The starting design was a nanobody modelled against a bacterial response regulatory domain-containing protein. Every effect on binding described here, like every structure, was computed rather than measured.

Target sequence: MDTCSMPNPILVNDDEPAILKLMARILSKNGHAVDTASNGEEGIKKIEANDYSLILTDIKMPGISGHQVFEHLRNKAKKATPVIGMSGTPWLLDQNNFDAVLQKPSSLKEMLHLIRQFTEK

Starting nanobody: QVQLQESGGGLVQAGGSLRLSCAASGIIISSNDAAWYRQTPGKQRERIAIIKSDGTTKYVDSVKGRFTISRDDAKNTMYLQMNSLIPEDTAVYYCNLLRRGPDYLQQFWGRGTQVTVSS

Folding the sequences together gives this model.
């Protein structure tokens, strides 16, 4: 069995513990390895230390926002990892640099559909 | 698979014109919001023109009156007509589509086409 090609985990970055637990459980049950970060500072440290296949980050977080996590990923860490922002009001975002923005809350089916588009190559 | 292919970039003298094209496959331009962005070295990408799915257009002040965004639905192609070009318009120009799902927004980008305006 070849274990050297295991997909990199998905990073979930959100300051709400209940959301982190829910997302980790859902994604794990659907075949993804999952890592979590409870704020933007932790998210940045993990992005610097690890390689991820996909990053889901809350956009509005106290301190370091999801936008700042994205900018760090692209400009400082120089990584092309896809990033999905999460927002309660995605339709109010005028301009953003995320690869996608997922509504909070979203249906399980729509969330998994979106994630598959970034993790299935 | 969604693919966006820009064309029409190149070298042009100040005061000249260029027309950029973005051909799309795997996605329908007219069903989505479509935009042109540009980027100069060391700066973030800037959206300069958008044509929304309902046909509404918007421009940043620096290009109003000089640039026109349009689309040809039969060809599934978006255009940027750039007139009265100035050296400050020198940048890589990117095609962008924003697809709206029930619970998400998703962006697609072209690879970019270089526009260089010489004085």
């Amino acid at each position: 069995m070849d274990t050297c090609s295991m997909p990199n985990p998905i990073l979930v970055n959100d300051d709400e513990p209940a959301i982190l637990k829910l997302m980790a459980r859902i994604l794990s049950k659907n075949g993804h390895a999952v890592d979590t970060a409870s704020n933007g500072e932790e998210g940045i440290k993990k992005i610097e230390a690890n390689d991820y296949s996909l990053i889901l980050t809350d956009i509005k977080m106290p301190g370091i926002s999801g936008h700042q996590v994205f900018e760090h990923l692209r400009n400082k860490a120089k990584k092309a990892t896809p990033v999905i922002g999460m927002s309660g009001t995605p339709w109010l975002l005028d301009q953003n640099n995320f690869d996608a923005v997922l509504q909070k809350p979203s249906s399980l089916k729509e969330m998994l559909h979106l994630i598959r588009q970034f993790t299935e190559k | 698979q969604v693919q966006l292919q820009e064309s029409g970039g190149g070298l042009v003298q100040a005061g000249g014109s260029l027309r950029l094209s973005c051909a799309a496959s795997g996605i329908i331009i007219s069903s989505n919001d479509a935009a042109w962005y540009r980027q100069t070295p060391g700066k973030q990408r800037e959206r300069i023109a958008i044509i929304k799915s309902d046909g509404t257009t918007k421009y940043v002040d620096s290009v109003k009156g000089r640039f026109t965004i349009s689309r040809d639905d039969a060809k599934n192609t978006m255009y940027l007509q750039m007139n009265s070009l100035i050296p400050e318009d020198t940048a890589v120009y990117y095609c962008n589509l924003l697809r709206r799902g029930p619970d998400y927004l998703q962006q697609f980008w072209g690879r970019g086409t270089q526009v260089t305006v010489s004085s």

Residues are numbered sequentially along each chain, not by an antibody scheme. The binder's CDR3 lay along a target strand, with binder D103, L105 and Q107 pairing backbone to backbone with target Q103, V101 and D99, respectively. Between them, binder Y104 and Q106 reached toward the helix carrying target H113, L114, Q117 and F118. From the framework, binder Q44 hydrogen-bonded to target E71, and binder R47 formed a salt bridge with target D94. Each variant was made from the best design so far, its parent.

## Variant 1

The mutations were R99->H/G101->A/Y104->D, all in CDR3. R99 had hydrogen-bonded to target Q117, G101 had no steady contact, and Y104 lay against target L102, H113 and L114. With these in place, predicted binding fell sharply, and the parent was kept. No reliable pose emerged. Putting a carboxylate against leucines was a plausible cause, though the other mutations may have contributed.

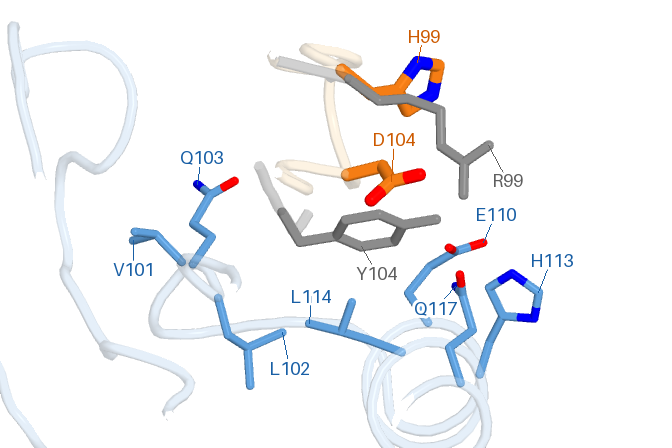
Y104->D and R99->H laid onto the parent's pose near target L102, L114 and Q117, with old side chains gray, new ones orange and target residues blue. These views use one predicted model apiece and draw its polar contacts as dashes; some don't hold up in repeat predictions, and the text doesn't count them.

## Variant 2

In L105->F/Q107->N, the leucine had touched target P90, and the glutamine had hydrogen-bonded to target N96 and F98. Carrying both, the binder improved in predicted binding and became the parent. The backbone pairing held, F105 added side-chain contact with target V101, and N107 settled against target D99. Binder R45 gained hydrogen bonds to target N97, while binder R99 lost its bond to target Q117. The shorter amide may have fitted the target loop more closely.

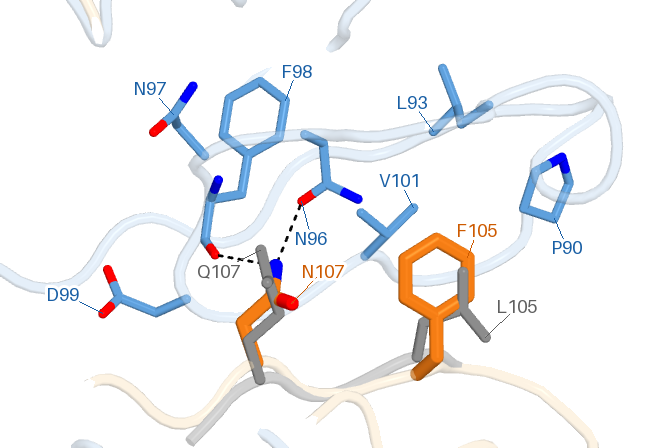
Q107->N and L105->F with target P90, N96, F98, D99 and V101.

## Variant 3

The binder was changed by T57->I/D103->S. T57, in CDR2, had no steady contact, whereas D103 touched target S106 and E110 and hydrogen-bonded to target S107. No net effect on binding was predicted, and the parent stayed. The serine kept the backbone pairing but lost the bonds to target S107, while binder Y104 gained one to target Q117. The carboxylate seemed dispensable.

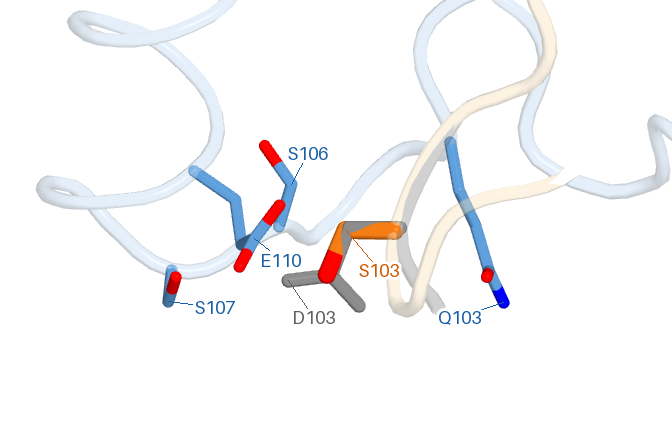
D103->S beside target Q103, S106, S107 and E110.

## Variant 4

Modelled next was Q106->R, replacing a glutamine that rested against target A100 and F118. It appeared to enhance predicted binding and was carried forward. The arginine stayed against target F118 and hydrogen-bonded to target Q117. Binder Y104 also bonded to that glutamine, and binder W109 to the backbone of target F98. Arginine's long aliphatic stem and hydrogen-bonding tip probably suited a spot with an aromatic ring beside an amide.

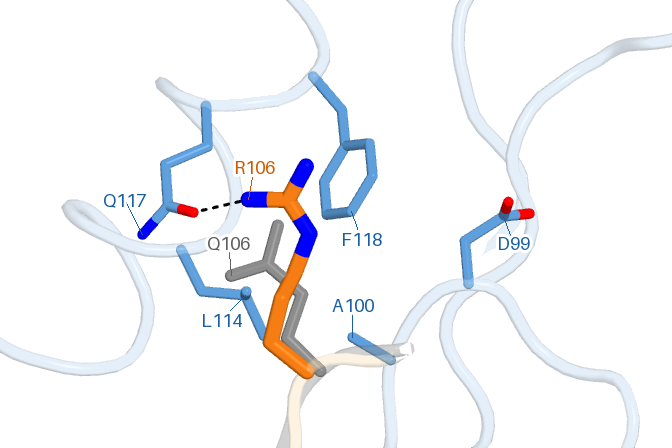
Q106->R with target D99, A100, Q117 and F118.

## Variant 5

D103->V/Y104->N/F105->L altered the aspartate bonded to target S107, the tyrosine on target L102, L114 and Q117, and the phenylalanine on target P90. This variant reduced predicted binding and was dropped. V103 lost the bond to target S107, and N104 only grazed the leucines, though L105 touched target P90, L93 and V101. Losing the tyrosine's broad nonpolar face was a likely cost, but it was not isolated.

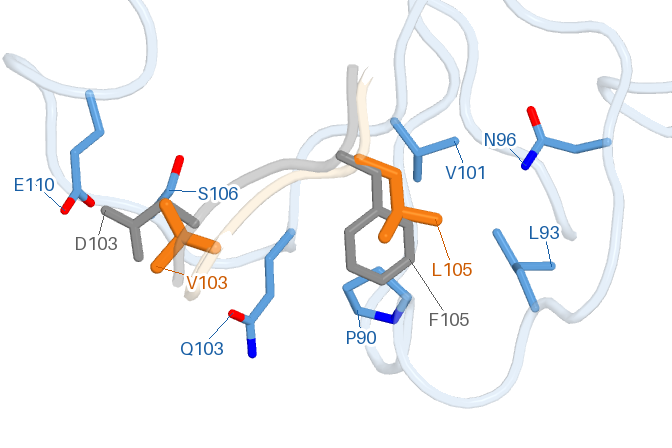
D103->V and F105->L with target P90, L93, V101, Q103 and E110.

## Variant 6

In P102->L/R106->E, the proline had just brushed target Q103, while the arginine engaged target Q117 and F118. With this pair in place, computed binding fell, so the parent stood. L102 of the binder reached target E110, but E106 touched only target L114, and binder Y104 lost its bond to target Q117. A shorter, acidic side chain near target D99 was probably a poor substitute for arginine.

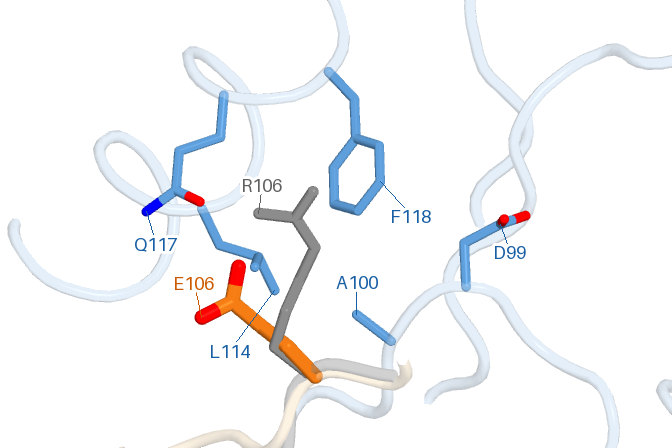
R106->E among target D99, L114, Q117 and F118.

## Variant 7

P102->L/Y104->W replaced the same lightly engaged proline and the tyrosine contacting target L102, L114 and Q117. Carrying these, the binder was essentially unchanged in predicted binding, and the parent remained. The tryptophan covered both target leucines and H113, and hydrogen-bonded to target E110 instead of Q117. Some framework bonds were lost. A larger aromatic ring evidently fitted, and the tolerance of leucine at binder position 102 pointed to the glutamate as the problem in variant 6.

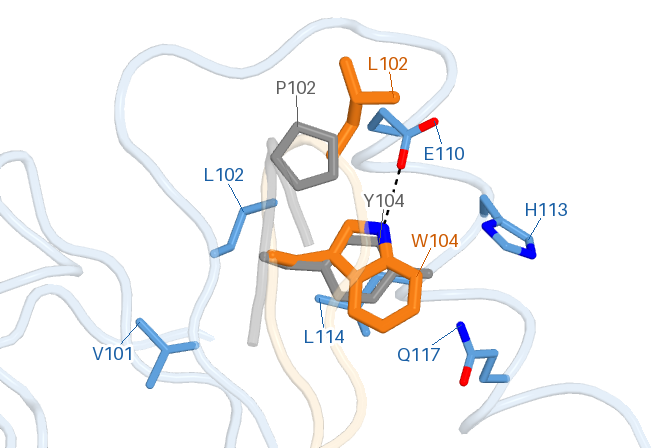
Y104->W and P102->L against target L102, E110, H113 and L114.

## Variant 8

The binder was changed by D103->R/N107->Q. The aspartate had bonded to target S107, and the asparagine to target N96, F98 and D99. A large impairment of binding was predicted, and neither mutation was kept. R103 bonded to the backbone of target P105 instead of to S107, and Q107 no longer nestled against target D99. Binder Y37 and R45 lost bonds to the N96–N97 stretch of the target, suggesting a disturbed fit beyond CDR3.

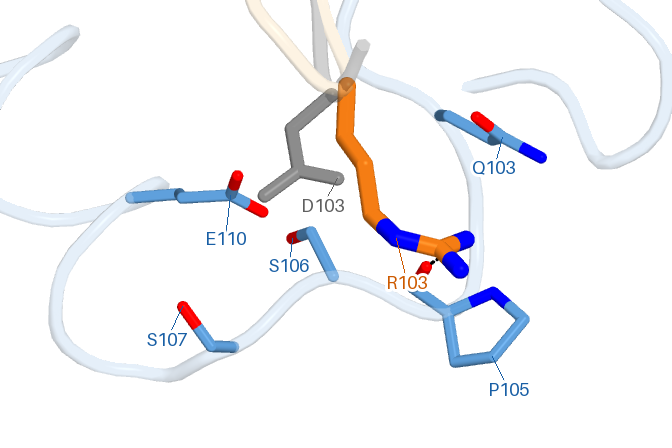
D103->R near target Q103, P105, S107 and E110.

## Variant 9

Modelled here was D103->Y/F105->W/N107->T, at the positions touching target S107, P90 and N96, respectively. It appeared to impair predicted binding severely and was discarded. The backbone pairing survived and W105 reached target W91, but Y103 lost the bond to target S107, T107 lost that to target N96, and binder R45 lost bonds to target N97. The extra aromatic bulk apparently did not make up for these polar contacts.

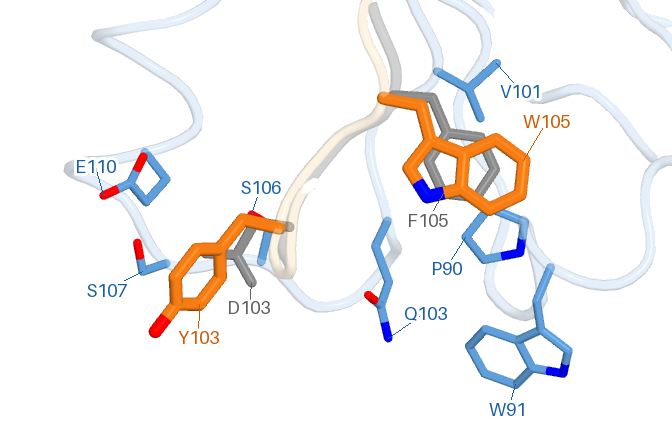
D103->Y and F105->W with target P90, W91, Q103 and E110.

## Variant 10

Y104->R/F105->H replaced the ring on target L102 and L114 and the ring on target P90. This variant greatly reduced predicted binding, leaving the parent in place. No dependable pose was found, so the reason can only be inferred: both mutations brought more polar groups to largely nonpolar surfaces.

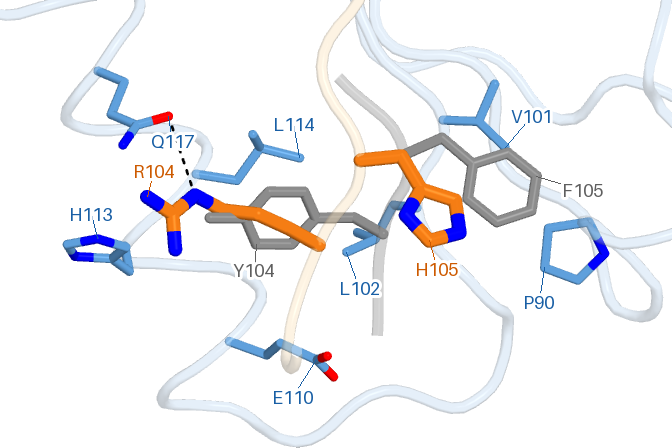
Y104->R and F105->H with target P90, V101, L102 and L114.

## Variant 11

Y104->P/N107->T removed the tyrosine covering the target's leucines and the asparagine bonded to target N96. With these in place, computed binding fell steeply, and the parent was retained. The complex could not be modelled with confidence. Proline offers little covering surface and restricts the backbone, which may have upset the strand pairing, although the threonine could share the blame.

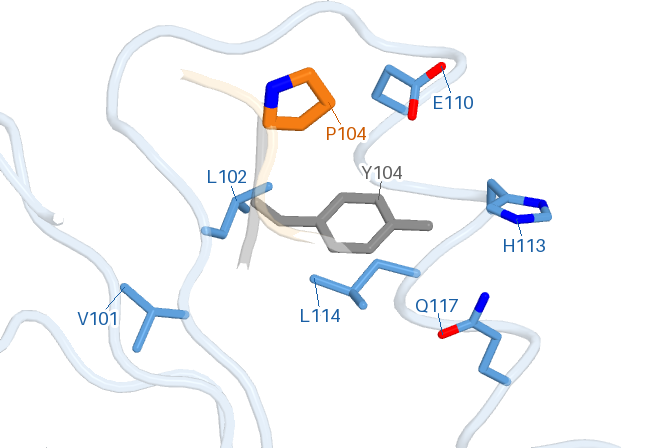
Y104->P beside target V101, L102, L114 and Q117.

## Variant 12

In P102->V/N107->D, the proline had scarcely met target Q103, while the asparagine bonded to target N96 and F98 and lay against D99. Carrying this pair, the binder was badly impaired in predicted binding and was set aside. Its pose was uncertain. Aspartate keeps asparagine's shape but lacks its side-chain hydrogen-bond donor and would put negative charge beside target D99, making it the likelier culprit.

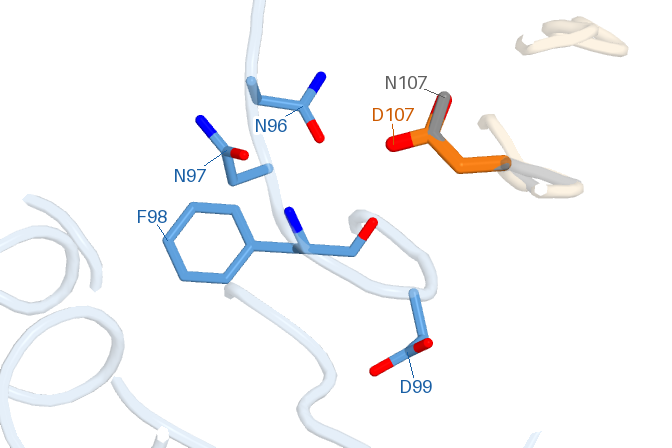
N107->D laid onto the parent's pose beside target N96, F98 and D99.

## Variant 13

The binder was changed by Y104->M/N107->Y, at the tyrosine contacting target L102, L114 and Q117 and the asparagine in the target's N96–D99 loop. A large loss of binding was predicted, and the parent stayed. M104 still touched both leucines but made no bond to target Q117. Y107 spread over target N96, D99, A100 and V101, yet lost the bond to the target F98 backbone. Broader contact apparently could not replace specific hydrogen bonds.

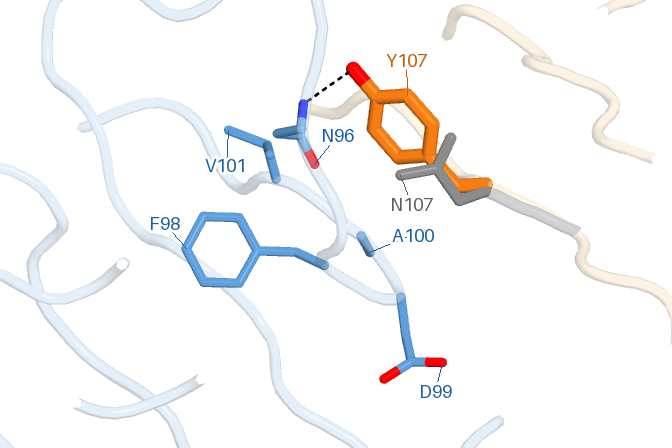
N107->Y against target N96, F98, D99, A100 and V101.

## Variant 14

D103->R was modelled alone, replacing the aspartate that touched target S106 and E110 and bonded to S107. It appeared to weaken predicted binding and was not kept. The arginine preserved the backbone pairing and lay against target Q103 and E110, but formed no salt bridge. Since serine had also lost the bond to target S107 without penalty, size or positive charge seemed the better explanation.

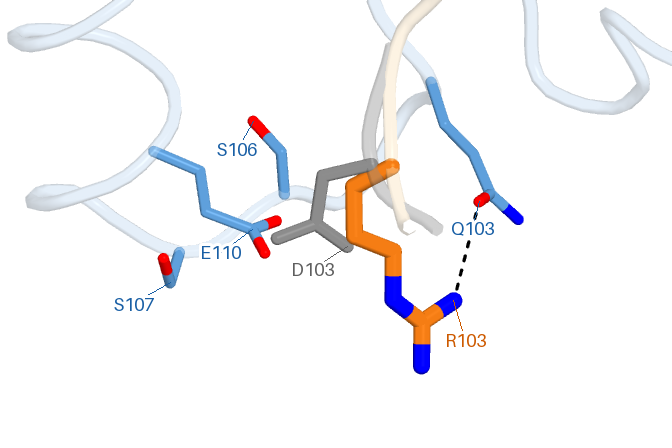
D103->R with target Q103, S106, S107 and E110.

## Variant 15

D103->K replaced the same aspartate beside target S106, S107 and E110. This variant lowered predicted binding, and the parent stood. The lysine touched target E110 without a salt bridge, and binder Q44 and W109 lost bonds to the backbones of target H67 and F98. A nearby target acid was evidently not enough to make a long, basic side chain welcome.

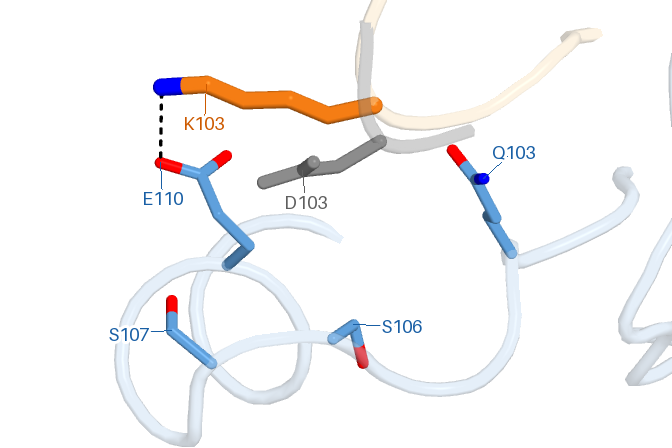
D103->K with target Q103, S106, S107 and E110.

## Variant 16

D103->G/F105->P altered the residues whose backbones paired with target Q103 and V101. With both in place, predicted binding dropped heavily, and the variant was rejected. No trustworthy pose was obtained. Proline has no backbone NH to donate, so it probably broke the pairing with target V101; the glycine's share could not be separated here.

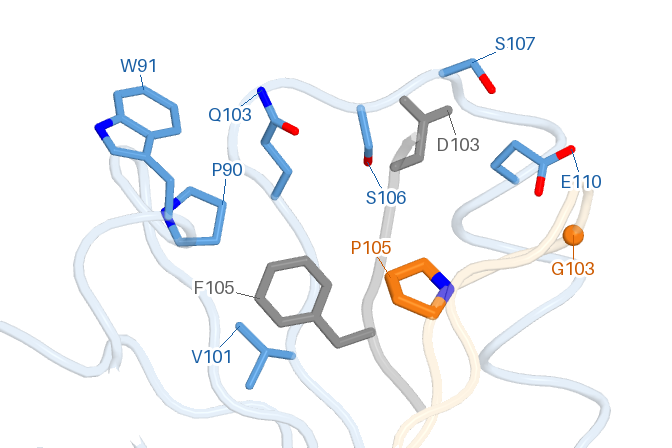
F105->P and D103->G laid onto the parent's pose near target P90, V101 and Q103.

## Variant 17

N107->Q restored the starting residue in place of the asparagine that bonded to target N96 and F98 and rested on D99. Carrying it, the binder was impaired in predicted binding, so the asparagine stayed. The glutamine still hydrogen-bonded to the loop, but binder Y37 and R45 lost bonds to it, and binder F105 left target P90. The extra methylene seemed to loosen neighbouring contacts. Both mutations of variant 8 were thus unfavorable on their own.

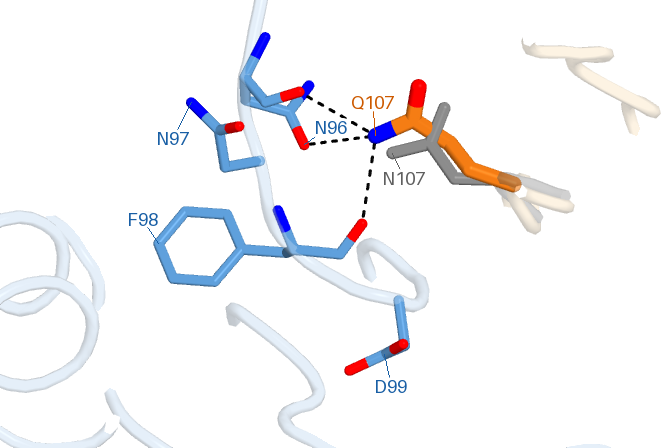
N107->Q with target N96, N97, F98 and D99.

## Variant 18

The binder was changed by G101->M/D103->G. The glycine had no steady contact, and the aspartate engaged target S106, S107 and E110. Enhanced binding was predicted, and this became the parent. M101 made no lasting contact, and G103 kept only the backbone pairing with target Q103, so the contacts did not explain the gain. Removing an acid near target E110, or changing the loop's flexibility, may have helped. The result also pointed to the proline as the trouble in variant 16.

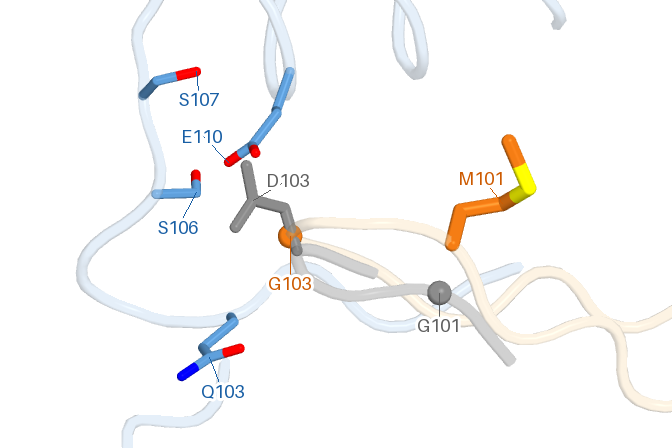
D103->G and G101->M near target Q103, S106, S107 and E110.

## Variant 19

Modelled in this case was I29->L/T56->G/F105->L. I29 in CDR1 and T56 in CDR2 had no steady contacts, while F105 touched target P90 and paired with V101. The combination appeared to enhance predicted binding and was kept. L29 and G56 still made no steady contact, and L105 lay against target P90 and V101. Binder R106 gained a bond to the target D99 backbone, while binder Q44 lost its bond to target H67. No single mutation could be credited, but an aromatic ring was evidently unnecessary at position 105.

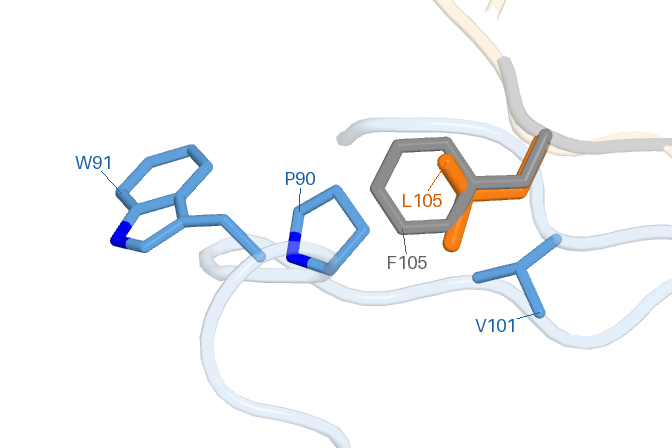
F105->L with target P90, W91 and V101.

## What the target wants

Variant 19 was the best design overall, with a confidently modelled interface and predicted binding far better than the start. It carried I29->L/T56->G/G101->M/D103->G/Q106->R/Q107->N, with position 105 back at leucine.

Final nanobody: QVQLQESGGGLVQAGGSLRLSCAASGIILSSNDAAWYRQTPGKQRERIAIIKSDGGTKYVDSVKGRFTISRDDAKNTMYLQMNSLIPEDTAVYYCNLLRRMPGYLRNFWGRGTQVTVSS

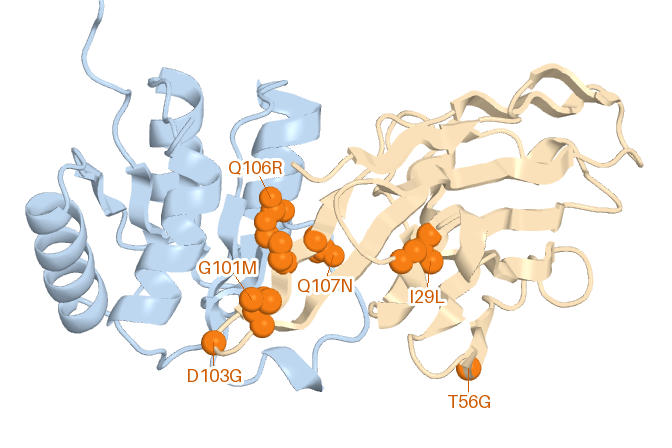
The final complex, with the target pale blue, the binder pale orange and side chains that differ from the start as orange spheres.

The predictions favored a CDR3 that paired with the target backbone through binder positions 103, 105 and 107, supported by framework R45, R47 and W109 along the target's D94–F98 loop. Position 103 did best when small, with glycine in the best design and serine tolerated. Position 104 favored tyrosine or tryptophan, covering target L102 and L114 while offering a hydrogen bond. Position 105 suited leucine or phenylalanine against target P90 and V101. Arginine was preferred at 106, beside target Q117 and F118, and asparagine at 107, where even glutamine did worse.

The predictions argued against long, basic residues at binder position 103. Less directly, because these came only in combinations, they also disfavored proline at 104 or 105, non-aromatic residues at 104, acids at 106 or 107, and threonine or tyrosine in place of the asparagine at 107.